# Interface mutations in a minibinder against an Echinacea Pop8-like protein

Target, the ribonucleases P/MRP subunit Pop8-like domain-containing protein from Echinacea (possibly one domain of it): MDSSADIYLDVMLEFESSAPHVEETMFEGIVTLALKQLHGDVGAAMAVDLVMYNSGNLQGVLRVQESDLVKLWSALTLYGYYESQRCAFTVRKEPSDFIPPKEFRKLEEAELGGCG

Starting minibinder, 70 residues: METPEEVRKEFRKIYLEAEDEVEERGLPESELFRIFNKKGQEFLNSKGISDEDLDDLERILEEFDEALNQ

Predicted structure:
Amino acid sequence: MDSSADIYLDVMLEFESSAPHVEETMFEGIVTLALKQLHGDVGAAMAVDLVMYNSGNLQGVLRVQESDLVKLWSALTLYGYYESQRCAFTVRKEPSDFIPPKEFRKLEEAELGGCG
Amino acid sequence: METPEEVRKEFRKIYLEAEDEVEERGLPESELFRIFNKKGQEFLNSKGISDEDLDDLERILEEFDEALNQ
């Protein structure tokens, strides 16, 4: 058993017009706004981790527990406006063998075939 | 519907109604997407939705339909 029931979502944020600059912290904030808009304070408190982010195309990978997958997916899909500008998240589940750069690579080396 | 944002509010309302139904009936969370897609399609068949908004809402329904395969 390699890991807990963590699920990784590949998400990309697109704006109808010219995209504003969205740095990592702002991207995390937009995800939280989406969760709050649909689920209220319960959603804003969800444990969601941005494990990869590319500000060039507004694409990131979110880690979430399997039990929260549906709520996160729904909030992102239904989120359609940021500061009055139409936007959309495109959501895809990462393959089960996805390894984020820091967390799973370190764990995999310790368990599967590294020196330790 | 006056604006695209107000159309999205209706879809969020439909989502919350579906969530309440799942909770009341003790259904698996995967049923949420099925119920939402049904209610969402009924809303799309109503009138007053612009072609631009219709395309966006159909994308939302497609995303949720694909999520059922998770």
């Amino acid at each position: 058993m390699d890991s807990s029931a963590d699920i990784y979502l590949d998400v990309m944020l697109e704006f109808e017009s010219s995209a504003p600059h969205v740095e990592e912290t702002m991207f995390e904030g937009i995800v939280t706004l989406a969760l709050k808009q649909l689920h209220g304070d319960v959603g804003a408190a969800m444990a969601v981790d941005l494990v990869m982010y590319n500000s060039g195309n507004l694409q990131g990978v979110l880690r979430v527990q399997e039990s929260d997958l549906v709520k996160l997916w729904s909030a992102l899909t239904l989120y359609g406006y940021y500061e009055s500008q139409r936007c959309a998240f495109t959501v895809r589940k990462e393959p089960s063998d996805f390894i984020p750069p820091k967390e799973f690579r370190k764990l995999e080396e310790a368990e599967l075939g590294g020196c330790g | 519907m006056e604006t695209p944002e107000e159309v999205r509010k209706e879809f969020r309302k439909i989502y919350l109604e579906a969530e309440d139904e799942v909770e009341e009936r003790g259904l698996p969370e995967s049923e949420l997407f099925r119920i939402f897609n049904k209610k969402g399609q009924e809303f799309l068949n109503s009138k007053g939705i612009s072609d631009e908004d219709l395309d966006d809402l159909e994308r939302i329904l497609e995303e949720f339909d694909e999520a059922l395969n998770q």

The site centres on helical target residues Q37, L38, H39, V70, K71, W73, S74, T77 and L78. Beside them lie strand residues F89, T90, V91 and K93, and a loop bearing Y81, S84 and R86. The binder meets this surface with three helices.

All structures and outcomes here come from computational prediction, and none was measured. Each trial mutates the best design so far, called the parent sequence, and is compared with it. Mutations are always in the binder.

## Trial 1: E63Q and A67M

In helix 3, binder E63 rests against target T77, and binder A67 against target W73. The model says that E63Q with A67M strengthens the interface, and both are carried forward.

Q63 hydrogen-bonds to target T77 and the backbone of target F89 and V91, while M67 lies against target L69 and W73. An amide can both donate and accept hydrogen bonds, which probably suits the strand backbone, and methionine offers more nonpolar surface than alanine. This trial cannot separate their contributions.

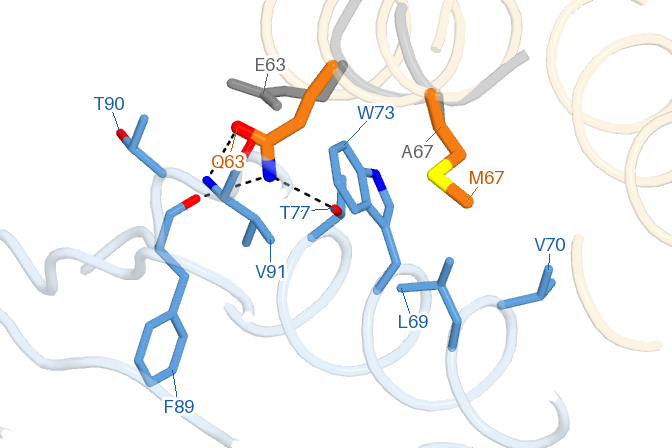
E63Q and A67M with target L69, V70, W73, T77 and F89 to V91, showing old side chains in gray, new ones in orange and target residues in blue. Only one of the repeated predictions is pictured each time, with dashes for its possible hydrogen bonds; only those that persist from model to model count as bonds in the text.

## Trial 2: E29N

Binder E29, in helix 2, sits against target V70. If we introduce E29N, predicted binding holds steady, and the parent sequence stays.

N29 only grazes V70, and contacts elsewhere are both gained and lost. The negative charge appears dispensable.

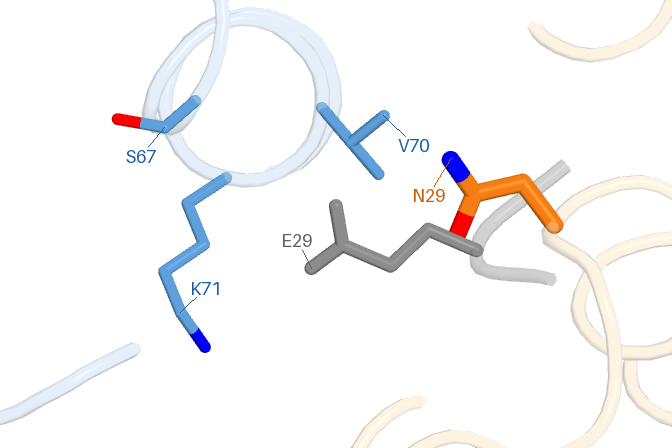
E29N with target S67, V70 and K71.

## Trial 3: Y15L and E52D

Binder Y15, in helix 1, contacts target L38, H39 and L78 and hydrogen-bonds to target S74. Binder E52, in helix 3, brushes target R86. Binding is modelled for Y15L with E52D, which hurts it greatly, and the pair is dropped.

L15 retains target L38 and L78 but loses H39 and S74. D52 remains marginal, and binder D53 loses its salt bridge to target R86. Removing the tyrosine's ring and hydroxyl is a plausible cause, though E52D may contribute.

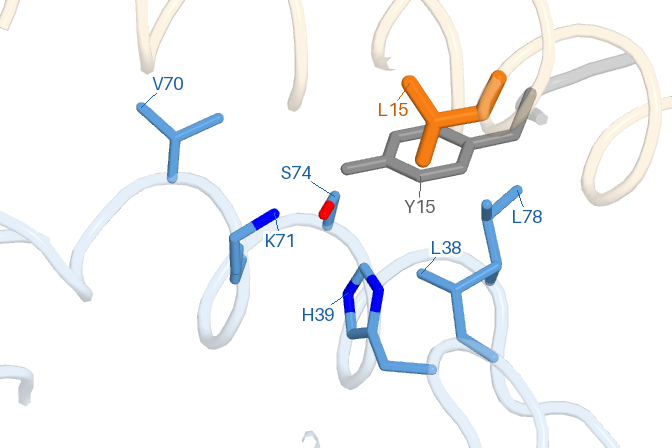
Y15L with target L38, H39, S74 and L78.

## Trial 4: E29D

E29D shortens the binder side chain that meets target V70 but keeps its charge. As a result, predicted affinity is neither gained nor lost, and the parent sequence is retained.

D29 scarcely reaches V70, suggesting that this contact contributes little.

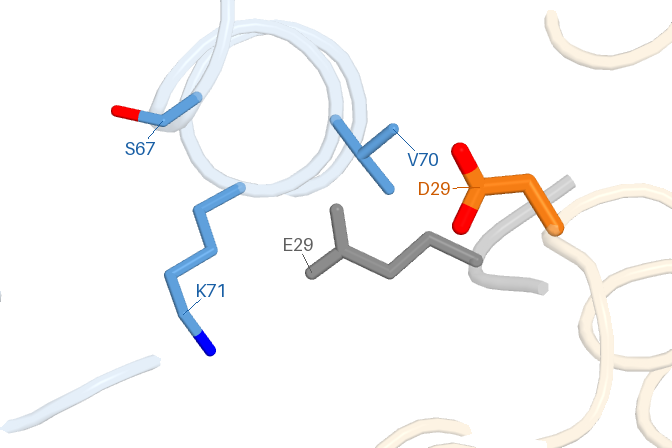
E29D with target S67, V70 and K71.

## Trial 5: E52R and F64W

Binder E52 lies at the fringe of target R86, while binder F64, in helix 3, nestles among target W73, S74, T77 and L78. The E52R/F64W variant is predicted to bind less tightly than the parent sequence and is set aside.

W64 contacts target V70, W73 and S74, giving up T77 and L78. R52 forms a salt bridge with target E16 but approaches the like charge of target R86. Either the larger ring's fit or charge repulsion could be responsible.

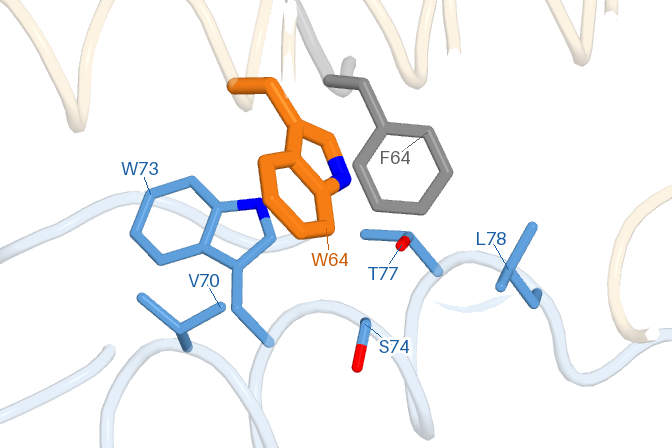
F64W with target V70, W73, S74, T77 and L78.

## Trial 6: F64N

F64N puts a small amide in place of the binder ring that meets target W73, S74, T77 and L78. The model says this severely weakens the interface, so F64 stays.

The variant cannot be placed reliably on the target. Asparagine probably covers this largely nonpolar patch too poorly to anchor helix 3.

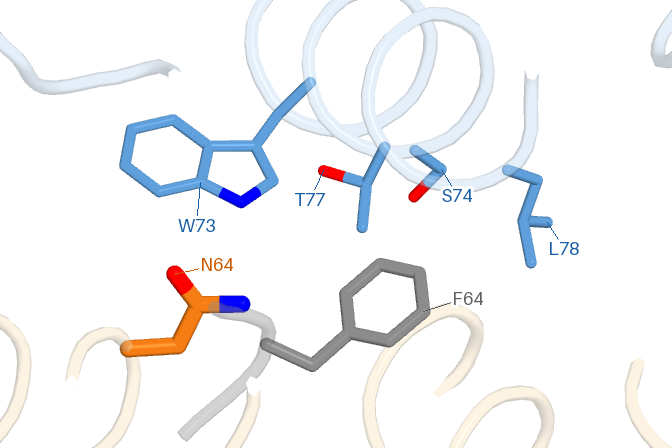
F64N laid onto the parent pose, with target W73, S74, T77 and L78.

## Trial 7: E52L and D53E

In helix 3, binder E52 grazes target R86, and binder D53 forms a salt bridge with it. If we introduce E52L and D53E, we expect much looser binding, and neither is kept.

No dependable binding geometry emerges. Disturbed charge pairing near R86 is a possible reason, but neither mutation is isolated.

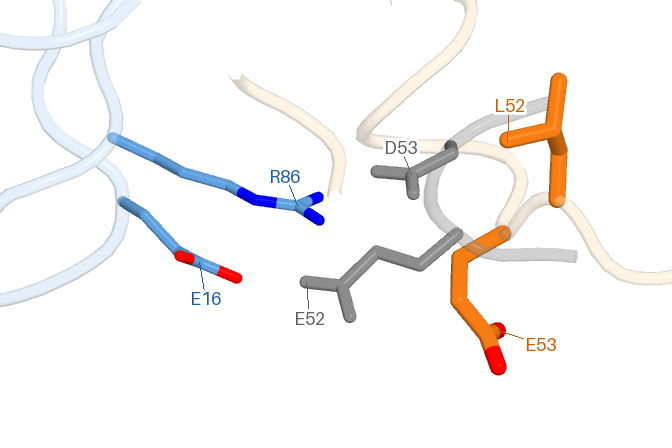
E52L and D53E laid onto the parent pose, with target E16 and R86.

## Trial 8: R12A and Y15L

Binder R12, in helix 1, hydrogen-bonds to target Q37 and lies along target L38 and L78. Binder Y15 shares those leucines and also meets target H39 and S74. Binding is computed for R12A with Y15L and falls sharply, so the pair is discarded.

The bound arrangement is uncertain. Shrinking both side chains likely leaves the two target leucines poorly covered.

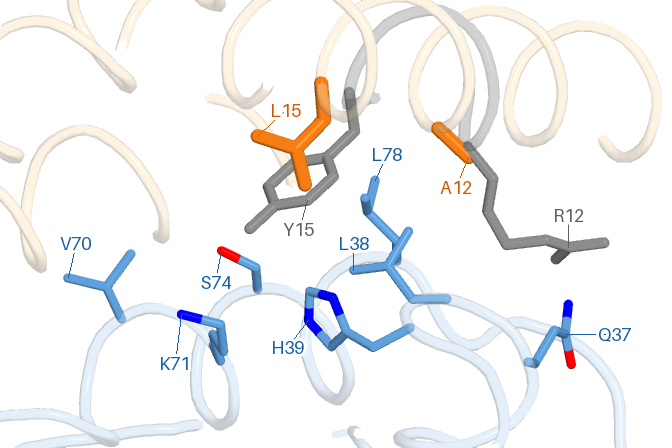
R12A and Y15L with target Q37, L38, H39, S74 and L78.

## Trial 9: F36L

Binder F36, in helix 2, makes glancing contact with target L78. As a result of F36L, predicted affinity is reduced, and F36 is retained.

L36 has no persistent target contact, and binder F64 loses touch with target W73. The ring at position 36 may therefore help hold other interface side chains in place.

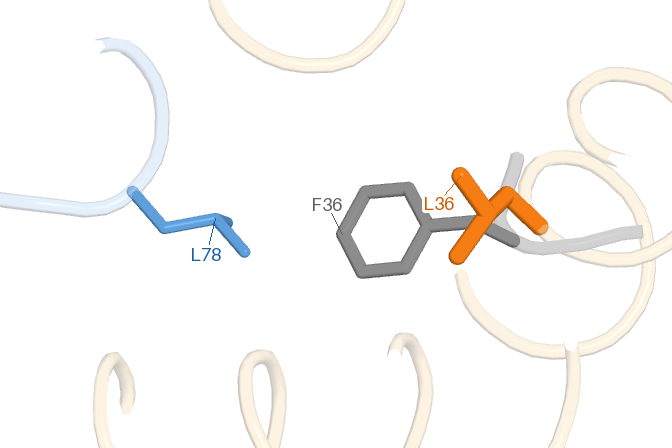
F36L with target L78.

## Trial 10: L16A and E52Q

Binder L16, in helix 1, lightly touches target L38, as binder E52 does target R86. The L16A/E52Q variant is predicted to bind far less tightly than the parent sequence and is not kept.

The model finds no convincing placement for it. The faint original contacts do not explain so large a loss.

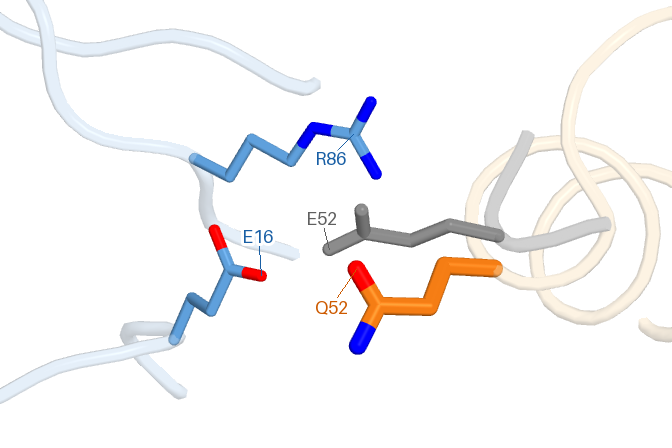
E52Q laid onto the parent pose, with target E16 and R86.

## Trial 11: R59F

Binder R59, in helix 3, only just reaches target A88. The model says R59F strengthens the interface, and the variant becomes the parent sequence.

F59 settles against A88. Elsewhere, binder R8 gains a hydrogen bond to the target T77 backbone and binder D56 a salt bridge to target R86, although some other packing is lost. A nonpolar ring probably suits the alanine better, and removing a positive charge may also ease the approach to R86.

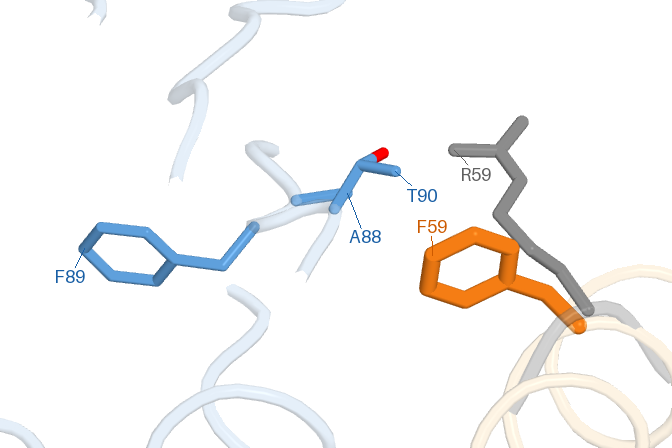
R59F with target A88, F89 and T90.

## Trial 12: E29N and L57T

Binder E29 now only skims target V70, and binder L57, in helix 3, has no consistent target contact. If we introduce E29N and L57T, modelled binding is much looser, and the parent sequence stands.

The binder adopts a different pose, with N29 hydrogen-bonded to the target S67 backbone and T57 grazing target V70. Since E29N alone was neutral earlier, L57T is the likelier cause, perhaps because a polar, branched residue unsettles the helical bundle.

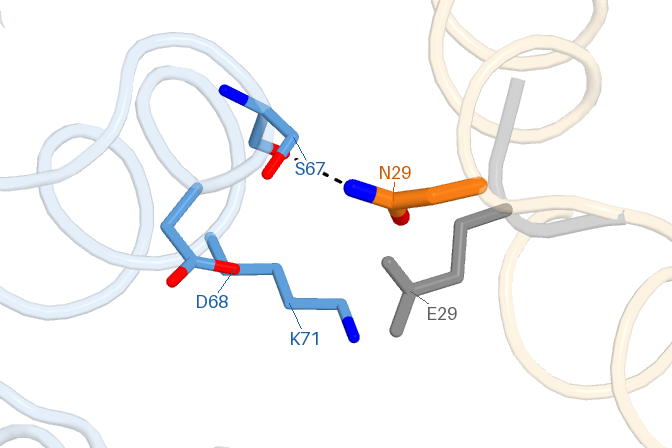
E29N with target S67, D68 and K71, the parent binder laid onto the new pose.

## Trial 13: R12M and E29N

Binder R12 contacts target Q37, L38 and L78, with a hydrogen bond to Q37, while binder E29 brushes target V70. Binding is modelled for R12M with E29N, which helps it, and both enter the parent sequence.

M12 keeps the same neighbours without the hydrogen bond, and N29 rests on target V70. Binder E23 gains a salt bridge to target K71, while binder F59 loses its packing against target A88. Methionine plausibly covers the leucines without bringing a charge against them, but neither mutation is tested alone in this parent sequence.

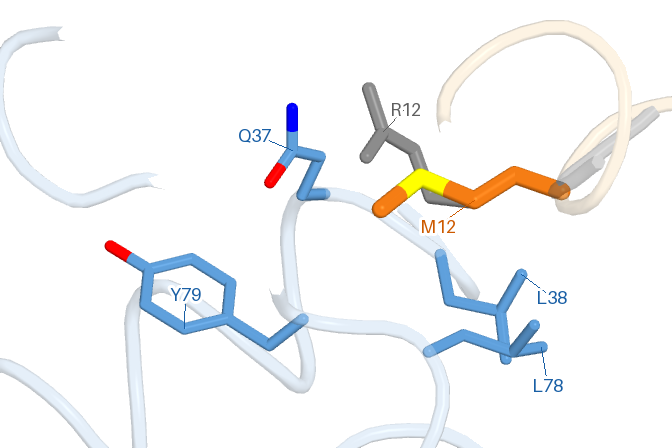
R12M with target Q37, L38, L78 and Y79.

## Trial 14: M67A

Binder M67 spans target V70 and W73, and M67A restores the starting residue. As a result, much predicted affinity is lost, so M67 stays.

A67 still touches W73 but no longer reaches V70. This single change supports the inference that methionine's nonpolar reach matters here.

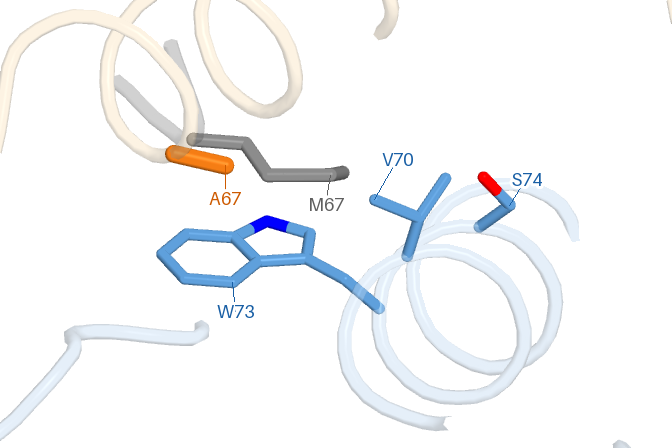
M67A with target V70, W73 and S74.

## Trial 15: K9E and M67A

Binder K9, in helix 1, grazes target Q37, and binder M67 covers target V70 and W73. The K9E/M67A variant is expected to bind far less tightly than the parent sequence and is dropped.

E9 makes no lasting target contact, A67 meets only target W73, and binder R8 loses its hydrogen bond to the target T77 backbone. M67A alone could account for a large loss, leaving the effect of K9E unresolved.

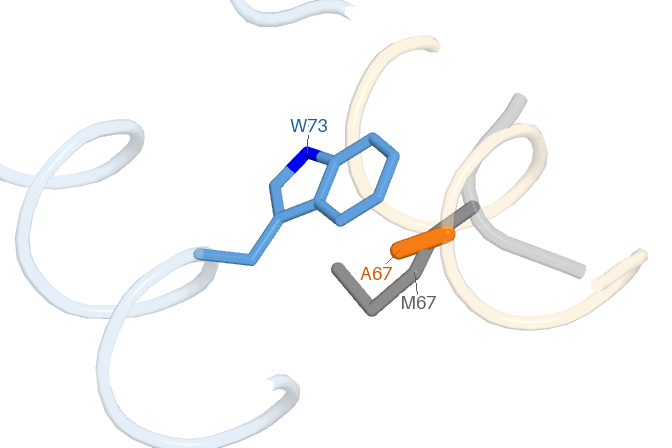
M67A with target W73, the parent binder laid onto the new pose.

## Trial 16: E5R

Binder E5, in helix 1, lies against target Y81 and hydrogen-bonds to target S84. The model says E5R greatly weakens the interface, and E5 is retained.

No reliable complex is obtained. Arginine cannot replace glutamate as a hydrogen-bond acceptor, and its charge may be unwelcome near binder R8 and target R86.

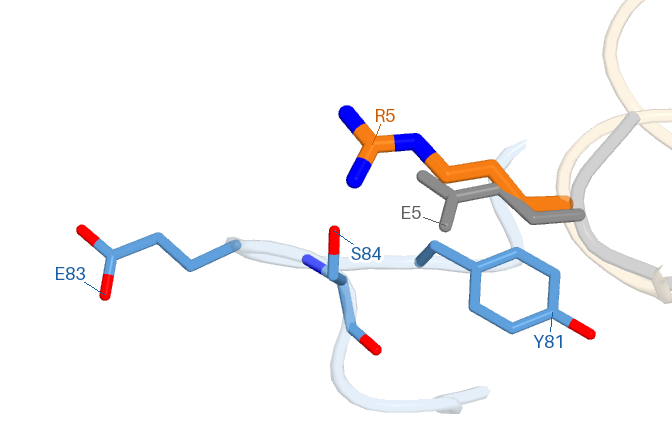
E5R laid onto the parent pose, with target Y81, E83 and S84.

## The design with R12M, E29N, R59F, E63Q and A67M

The best design comes from trial 13 and includes the mutations kept in trials 1 and 11. It is predicted to bind far better than the starting design, with a confidently modelled interface.

Final sequence: METPEEVRKEFMKIYLEAEDEVEERGLPNSELFRIFNKKGQEFLNSKGISDEDLDDLEFILEQFDEMLNQ

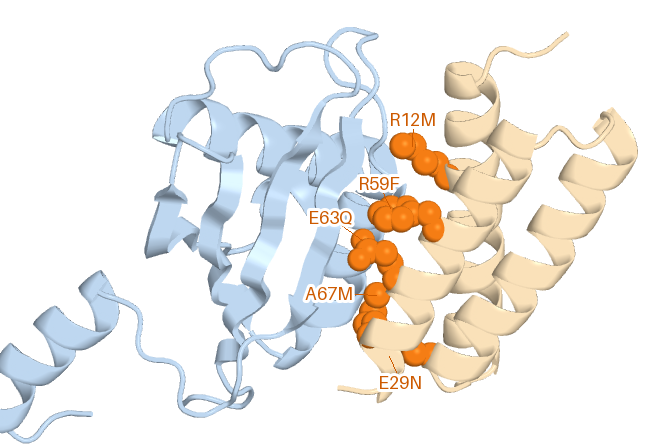
The whole final complex, with the target in pale blue, the binder in pale orange and side chains that differ from the start as orange spheres.

The predictions favor broad nonpolar coverage of target L38, V70, W73, T77 and L78. The clearest evidence is for phenylalanine at binder position 64 and methionine at 67, supported by phenylalanines at 36 and 59. Paired mutations also point, less directly, to tyrosine at 15, a long nonpolar side chain at 12, and glutamine at 63 to bond with the target's strand backbone.

Around this core, the favored design places acidic binder residues beside polar and basic partners: E5 at target S84, E19 and E23 at target K71, and E52 and D56 at target R86. Binder position 29 tolerates glutamate, aspartate or asparagine.

The predictions disfavor shrinking binder F36, F64 or M67 and reversing the charge at E5. Tryptophan at 64, alanine at 12 and replacements of binder Y15, L16, E52, D53 or L57 also warrant caution, although each is tested only alongside another mutation.